The target is a DUF222 domain-containing protein from an unclassified Curtobacterium, possibly a single domain of it, with the sequence: MTDANDTRRPEQDAAKLGLVVVGEAAALQSGDEAAMDASEANIRETVDELVDVPLTDRQEEVMERLAQAGGTLTAGLSGALAARTGTSVDDVLEGAARSIVWQERLTEEREDAGPSDIGRQDDQDGQQPA

The starting binder is a nanobody (VHH) of 119 residues: QVQLQESGGGLVQAGGSLRLSCAASGSIENIYFAGWYRQAPGKLRELVAAIASDGSAYYADSVKGRFTISRDNAKNTVYLQMNSLKAEDTAVYYCNALIKSSGPLGFYWGQGTQVTVSS

This is the structural model for those sequences.
């Protein structure tokens, strides 16, 4: 039983949790109570799905509060970034979601690609961006 | 309230095809990001395909060339066309999407649809 859960890839679970955190941040940025209720339900459903054993009420609360804290931080940082870059918060949050999904994908591709391009490019000064 | 509803799952023979649909209901202004994930019993949930608002798409290596993600803006629906199905494609398939409704931006998951590929 625990061996099946131990074969889970943490980056896949982290991506799903990260996307739920982005959703919480979106709800917080809107200030809409229905959006916040929906986001909190998504957090609960995601925790229940990723953890397939019963949690105590206290453990469930801790998991939900961690996701909410992540959403609050993401909302604040996304607002600050949007203001500094002159973009919308919606575009910043889409970028975060793409990074979570593509970062899981990019990490997989980086491991496959190896360091050969890095070694060549690091020795050349023409590839340093500003 | 935005909701996602999947359909199109079922039992299919190896080598066959299915088309999954993920319909968003509510006052939808934009679907910024949508994806399909799958989870077999005792296995990790894995990304199968994703499509961004600009139409760019990603596919897991295990499905490249066999699966196609697409969207129909008029119907607020995201599709997964699955061809050349194999037994290892058996899983519950979930859609998700980052959606701007007439009110807030939010991220939503569907309840999942079972796909079973028999030999």
């Amino acid at each position: 039983m625990t061996d099946a859960n131990d074969t889970r890839r943490p980056e896949q679970d982290a991506a799903k949790l990260g996307l739920v955190v982005v959703g919480e941040a979106a709800a917080l940025q809107s200030g809409d109570e229905a959006a916040m209720d929906a986001s909190e339900a998504n957090i609960r459903e995601t925790v229940d799905e990723l953890v397939d054993v019963p949690l105590t009420d206290r453990q469930e609360e801790v998991m939900e509060r961690l996701a909410q804290a992540g959403g609050t931080l993401t909302a604040g940082l996304s607002g600050a970034l949007a203001a500094r870059t002159g973009t919308s918060v919606d575009d910043v949050l889409e970028g975060a979601a793409r990074s979570i999904v593509w970062q899981e994908r990019l990490t997989e591709e980086r491991e496959d690609a190896g360091p050969s391009d890095i070694g060549r490019q690091d020795d050349q000064d023409g590839q340093q961006p500003a | 309230q935005v909701q996602l509803q999947e359909s199109g799952g079922g039992l299919v023979q190896a080598g066959g095809s299915l088309r999954l649909s993920c319909a968003a209901s509510g006052s939808i202004e934009n679907i910024y990001f949508a994806g399909w994930y799958r989870q077999a019993p005792g296995k990790l949930r894995e990304l199968v395909a994703a499509i961004a608002s600009d139409g760019s798409a990603y596919y897991a290596d295990s499905v490249k060339g066999r699966f196609t993600i697409s969207r129909d803006n008029a119907k607020n629906t995201v599709y997964l066309q699955m061809n050349s199905l194999k037994a290892e494609d058996t899983a519950v398939y979930y859609c998700n999407a980052l959606i701007k409704s007439s009110g807030p931006l939010g991220f939503y998951w569907g309840q999942g649809t079972q796909v079973t590929v028999s030999s």

The site is mostly helical. It includes target residues from K16 to L50 and from D90 to D112, with R8 and D32 in loops, and it mixes charged side chains with nonpolar ones. Both chains are numbered sequentially, not by an antibody scheme, and every mutation is in the binder. All structures and outcomes below are model predictions, and none has been checked by experiment.

The first candidate carries P104->R in CDR3 and ranks far higher than the starting design. The start has no reliable pose, whereas binder R104 lies against target S30 and D32 and forms a salt bridge with D32. A long cationic side chain suits this acidic spot, and removing proline may also free the CDR3 backbone. This candidate becomes the current lead.

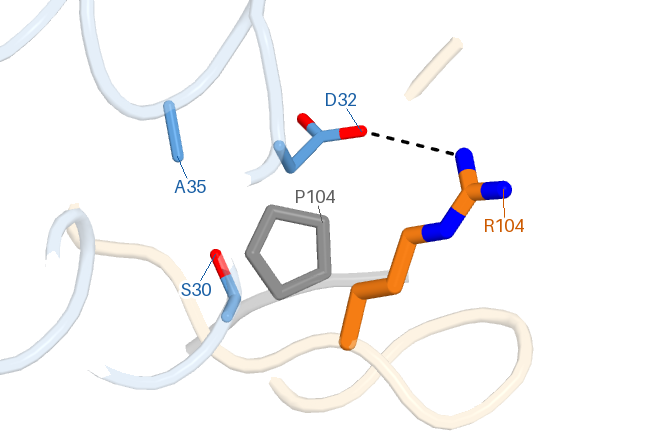
P104->R is shown near target S30, D32 and A35, with the old side chain in gray, the new one in orange and target residues in blue. The close-ups each come from a single predicted structure, whose polar contacts are dashed; the discussion ignores those that don't recur across predictions.

The CDR2 pair A52->R and S53->N comes out far behind in the prediction. In the lead, binder A52 only grazes target E94 and R98, while binder S53 hydrogen-bonds to E94, partly through backbone. The candidate cannot be placed with confidence. Arginine may be too bulky at 52, but the two effects cannot be separated, and neither mutation is kept.

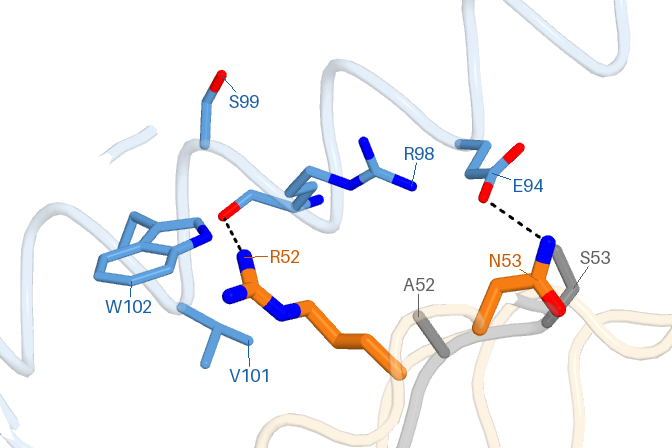
A52->R and S53->N are shown with target E94, R98, V101 and W102.

Y58->A in CDR2 is predicted to be deleterious. The binder's tyrosine rests on target V101, W102 and R105, and alanine retains W102 and R105 but no longer reaches V101. A lone methyl group probably covers too little of this largely nonpolar surface, so tyrosine stays.

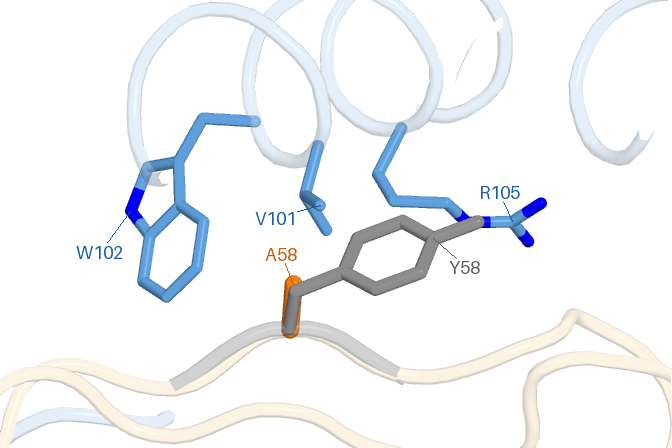
Y58->A is shown with target V101, W102 and R105, with the old binder laid onto the new pose.

With L105->S in CDR3, the candidate is far inferior by the score. Binder L105 sits against target A26, D90 and L93 and makes a backbone hydrogen bond to S30. With serine, no dependable pose is found. The leucine appears to be a hydrophobic anchor that a small polar residue cannot replace, and it is retained.

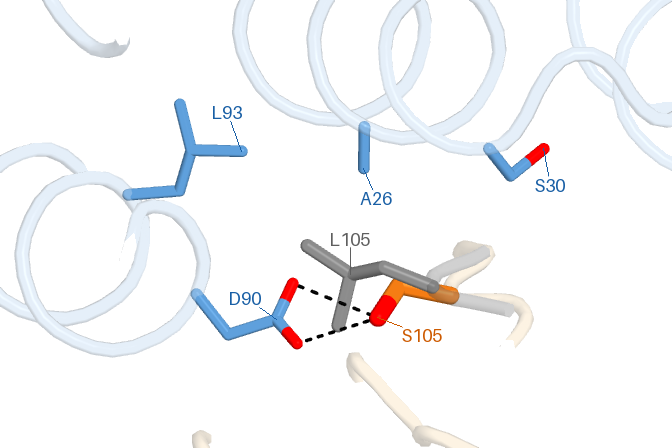
L105->S is shown with target A26, S30, D90 and L93.

A57->V in CDR2 ranks far lower than the current lead and is dropped. Both alanine and valine make only marginal contact with target W102, so the contacts do not explain the loss. One possibility is that a beta-branched residue disturbs the local shape of CDR2.

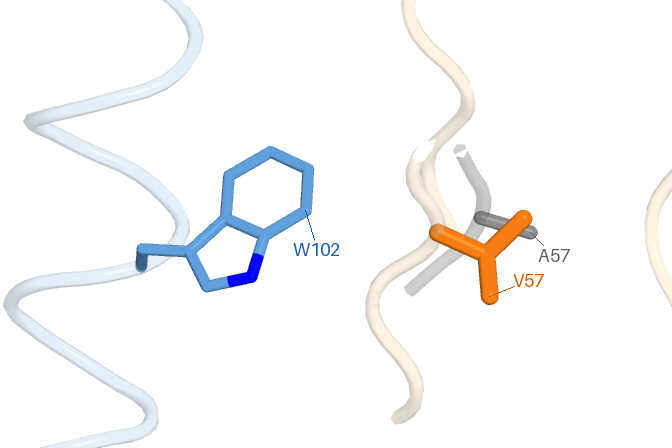
A57->V is shown beside target W102.

The CDR1 mutation Y32->L is predicted to be beneficial. Binder Y32 lies on target D90 and E94 and hydrogen-bonds to D90, and leucine keeps the packing without that bond. Elsewhere, binder L44, Y58 and Y108 gain contacts with target D6, E104 and A35, respectively, and binder K64 is no longer close to the like-charged target R105. The smaller side chain may let the whole nanobody settle more favorably. This candidate is the new lead.

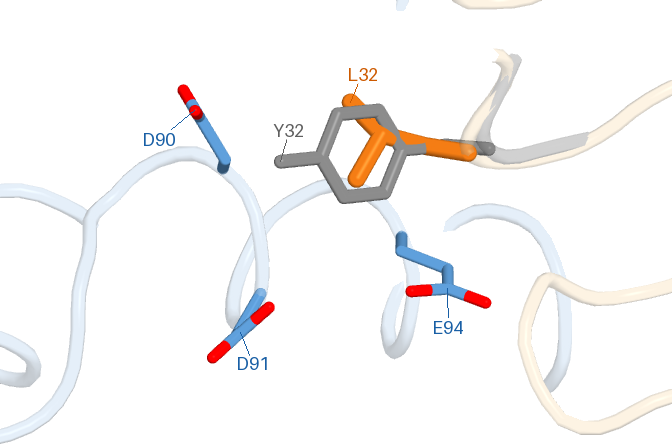
Y32->L is shown with target D90, D91 and E94.

Combining A57->T in CDR2 with R104->P in CDR3 puts the next candidate far behind. In the lead, binder A57 just brushes target W102, and binder R104 lies against target S30 and D32. The double mutant has no reliable pose. Restoring the starting proline could be enough to cause this, but threonine is also beta-branched like the earlier valine, so both may contribute. Neither is carried forward.

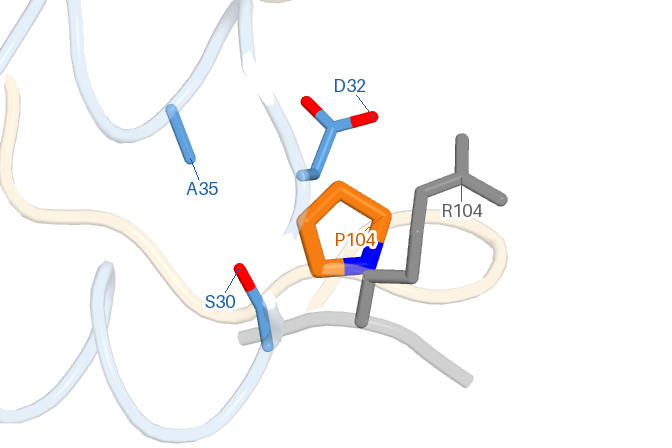
R104->P is shown with target S30, D32 and A35.

A candidate with S53->R and Y58->P, both in CDR2, is far inferior by the score. Binder R53 keeps the backbone hydrogen bond to target E94, packs against that residue and adds salt bridges to D91 and E94. Binder P58 still touches target V101 and W102 and meets R105, but loses the tyrosine's packing and hydrogen bond with E104. The pose shifts, and binder L44 leaves target D6. Proline may distort the backbone, although the arginine cannot be cleared of blame. The lead is unchanged.

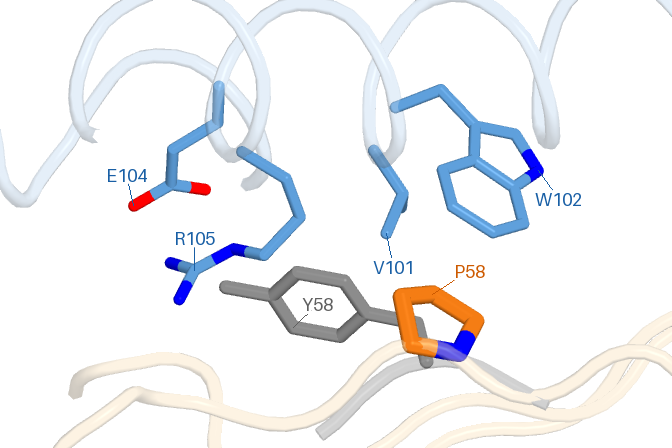
Y58->P is shown with target V101, W102, E104 and R105.

F33->V in CDR1 is predicted to be strongly deleterious. The ring of binder F33 covers target A97, R98, V101 and W102, a mostly nonpolar patch on a helix. With valine, the model no longer settles on a pose. Hydrophobic character alone thus seems insufficient, and the reach and flat face of phenylalanine probably matter. F33 stays.

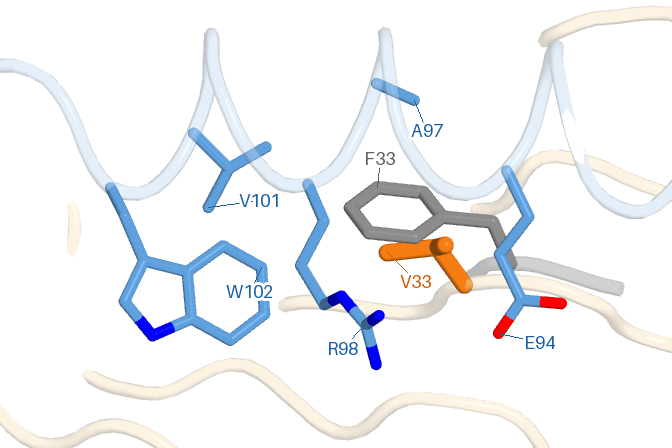
F33->V is shown with target E94, A97, R98, V101 and W102.

F33->D in CDR1 together with Y108->V in CDR3 also ranks far lower. The pair removes both the binder ring on target A97, R98, V101 and W102 and the one on target A35 and A38, leaving no trustworthy pose. A carboxylate is a poor match for the nonpolar patch, consistent with a need for phenylalanine at 33, but the share due to each mutation is unknown. Both are discarded.

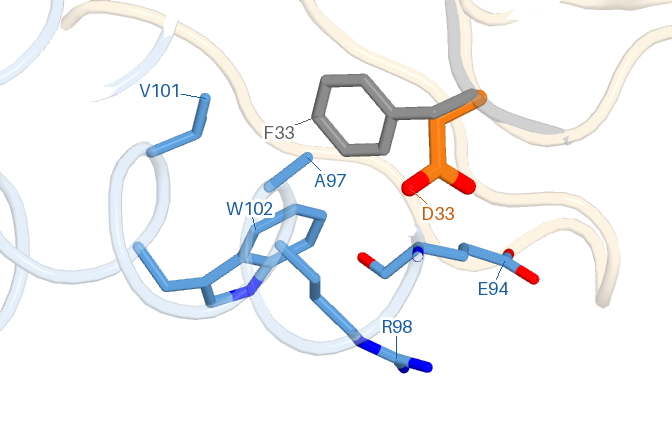
F33->D is shown with target E94, A97, R98, V101 and W102, with the variant laid onto the earlier design's pose.

The CDR3 mutation F107->N comes out far behind in the prediction. Binder F107 rests on target L19 and G23, where the absence of a side chain on glycine lets a ring approach the helix closely. Asparagine is smaller and polar, and the candidate has no well-defined pose. Loss of this nonpolar cover is the likely cause, and F107 is kept.

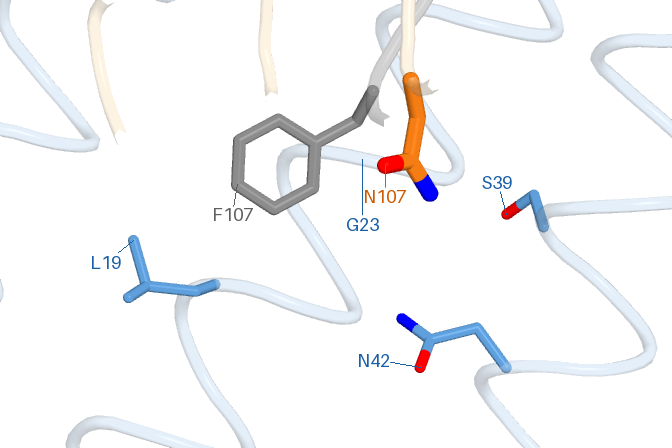
F107->N is shown with target L19, G23, S39 and N42.

The CDR2 pair S56->E and Y58->V is superior by the score. Binder S56 hydrogen-bonds to target R98, whereas E56 forms a salt bridge with it and packs against R98 and W102. Binder V58 contacts target W102 and R105, giving up the tyrosine's contacts with V101 and E104.

Target R105 also gains packing from binder L47, a backbone hydrogen bond from Y59 and a salt bridge from D61, while binder L44 and L47 lose their links to target D6 and Q12. Glutamate plausibly complements R98, and valine may make room around R105 while offering more surface than alanine. Neither mutation can be credited alone, and both pass into the new lead.

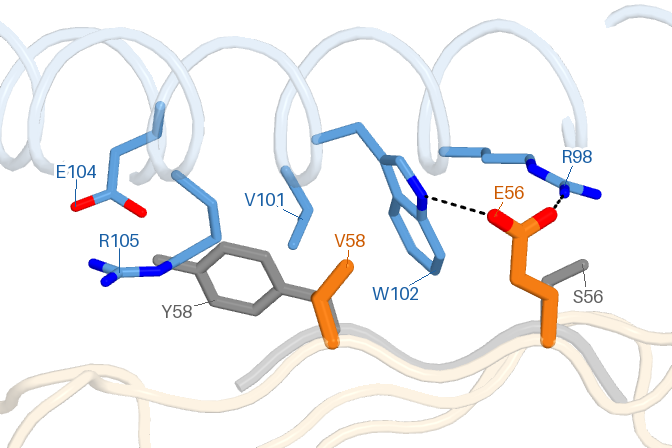
S56->E and Y58->V are shown with target R98, V101, W102, E104 and R105.

S53->R with V58->Y, both in CDR2, ranks lower than the current lead. Binder R53 again bridges to target D91 and E94, and binder Y58 regains target V101. Binder L47 recovers its backbone hydrogen bond to target Q12, but L47 and Y59 lose their contacts with target R105, and binder A52 comes away from target R98. The added salt bridges do not appear to offset these losses. Because R53 is never tested alone, its own effect remains uncertain. S53 and V58 stay.

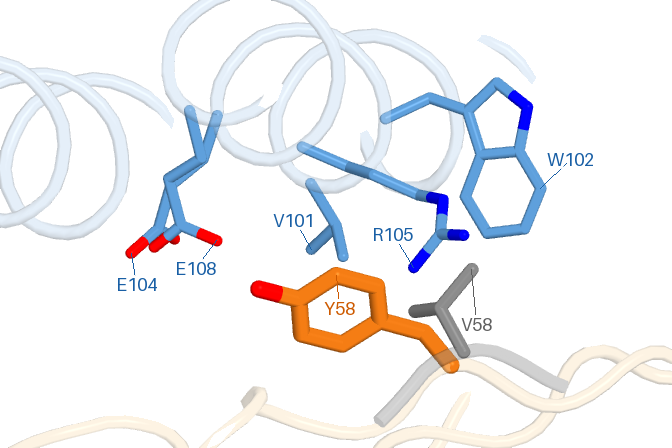
V58->Y is shown with target V101, W102, E104, R105 and E108.

Y108->L in CDR3 is predicted to carry a large penalty. Binder Y108 lies across target A35 and A38, while leucine makes no stable contact with the target. Binder R45 also loses its backbone hydrogen bonds to target K16 and E49, and binder L47 leaves target R105. The broad ring seems to reach the shallow alanine surface and to help hold the framework in place. Tyrosine is retained.

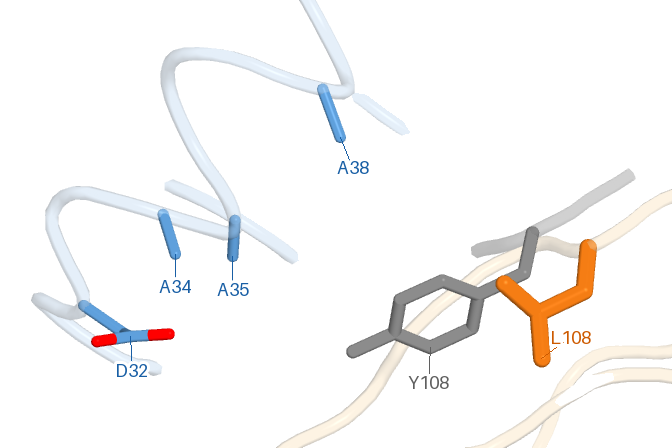
Y108->L is shown with target D32, A34, A35 and A38.

With A52->D in CDR2, the candidate falls far behind. Binder A52 packs against target R98, and aspartate forms a salt bridge there but also sits near the like-charged target E94. Binder D54 loses its own bridge to R98, binder E56 its packing on R98, and binder L47 its contact with target R105. The aspartate probably displaces existing partners while adding repulsion. Taken with the earlier arginine candidate, this suggests that 52 suits a small uncharged residue, and alanine remains.

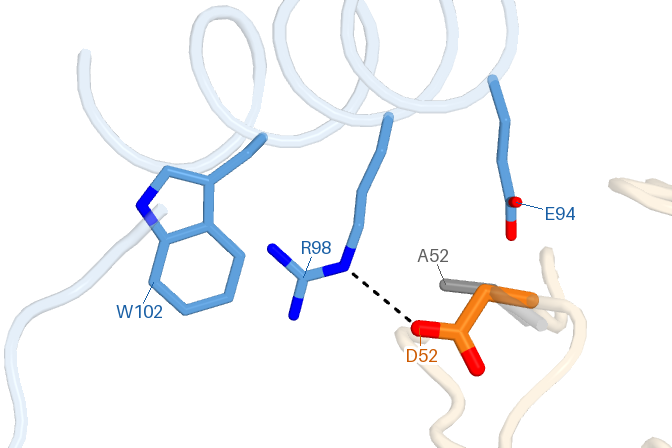
A52->D is shown with target E94, R98 and W102.

L32->F in CDR1 combined with R104->F in CDR3 is far inferior by the score. Binder F32 keeps target D90 and E94 and adds L93. Binder F104, however, lies on target A38, S39 and N42 in a different pose, without the arginine's contact with S30 or its salt bridge to target D32. Losing that bridge may let the binder reorient, though the return of a ring at binder position 32 could also count against it. Neither mutation is kept.

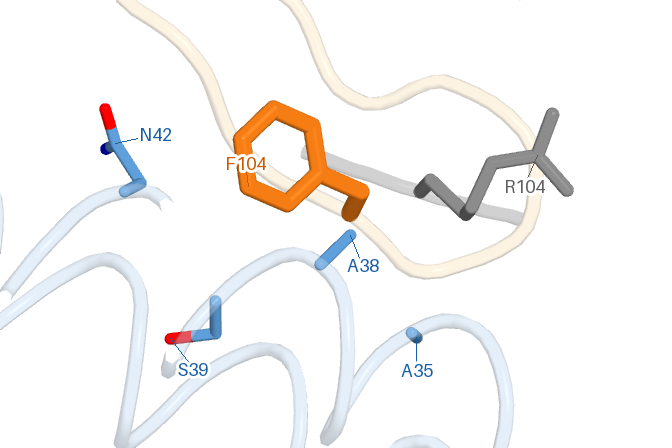
R104->F is shown with target A35, A38, S39 and N42, with the old binder laid onto the new pose.

D54->Q in CDR2 ranks far lower and is not adopted. Binder D54 forms a salt bridge with target R98, whereas neutral glutamine finds no lasting partner. Binder A52 and E56 lose their packing on R98, binder Y108 leaves target A35, and binder D61 comes near the like-charged target E108. The aspartate appears to hold R98 where the rest of CDR2 can engage it.

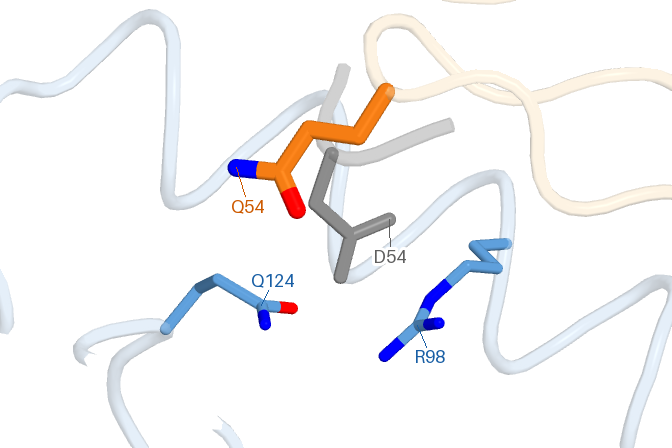
D54->Q is shown with target R98 and Q124.

The best design overall carries Y32->L, S56->E, Y58->V and P104->R. It ranks far higher than the start and has a confidently predicted interface.

Its sequence is: QVQLQESGGGLVQAGGSLRLSCAASGSIENILFAGWYRQAPGKLRELVAAIASDGEAVYADSVKGRFTISRDNAKNTVYLQMNSLKAEDTAVYYCNALIKSSGRLGFYWGQGTQVTVSS

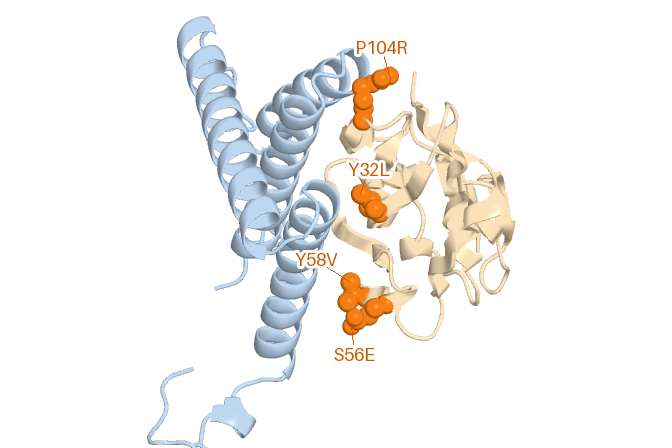
The whole final complex is shown with the target in pale blue, the binder in pale orange and the side chains that differ from the start as orange spheres.

For this target, the predictions favor large nonpolar side chains on the helical surfaces. These are binder F33 on the target patch from A97 to W102, binder L105 on target A26 and L93, binder F107 over target G23, and binder Y108 on target A35 and A38. They also favor well-placed charges, with binder R104 at target D32 and binder D54 at target R98, joined by E56 in the best design. Compact residues suit the positions between: leucine at binder 32, alanine at 52 and 57, and valine at 58 when paired with E56. Binder S53, L98 and K100 engage the target around D90 to E94, and framework residues R45, L47, D61, K64 and W109 extend the modelled interface, although none of these is tested by a single mutation.

The predictions argue against shrinking the nonpolar anchors or making them polar, against proline at binder 104, and against neutralizing 54. They also disfavor charge at 52, beta-branching at 57 and cutting 58 back to alanine. A new salt bridge is not enough in itself, since candidates that gain one while disturbing the contacts around target R98 and R105 come out behind.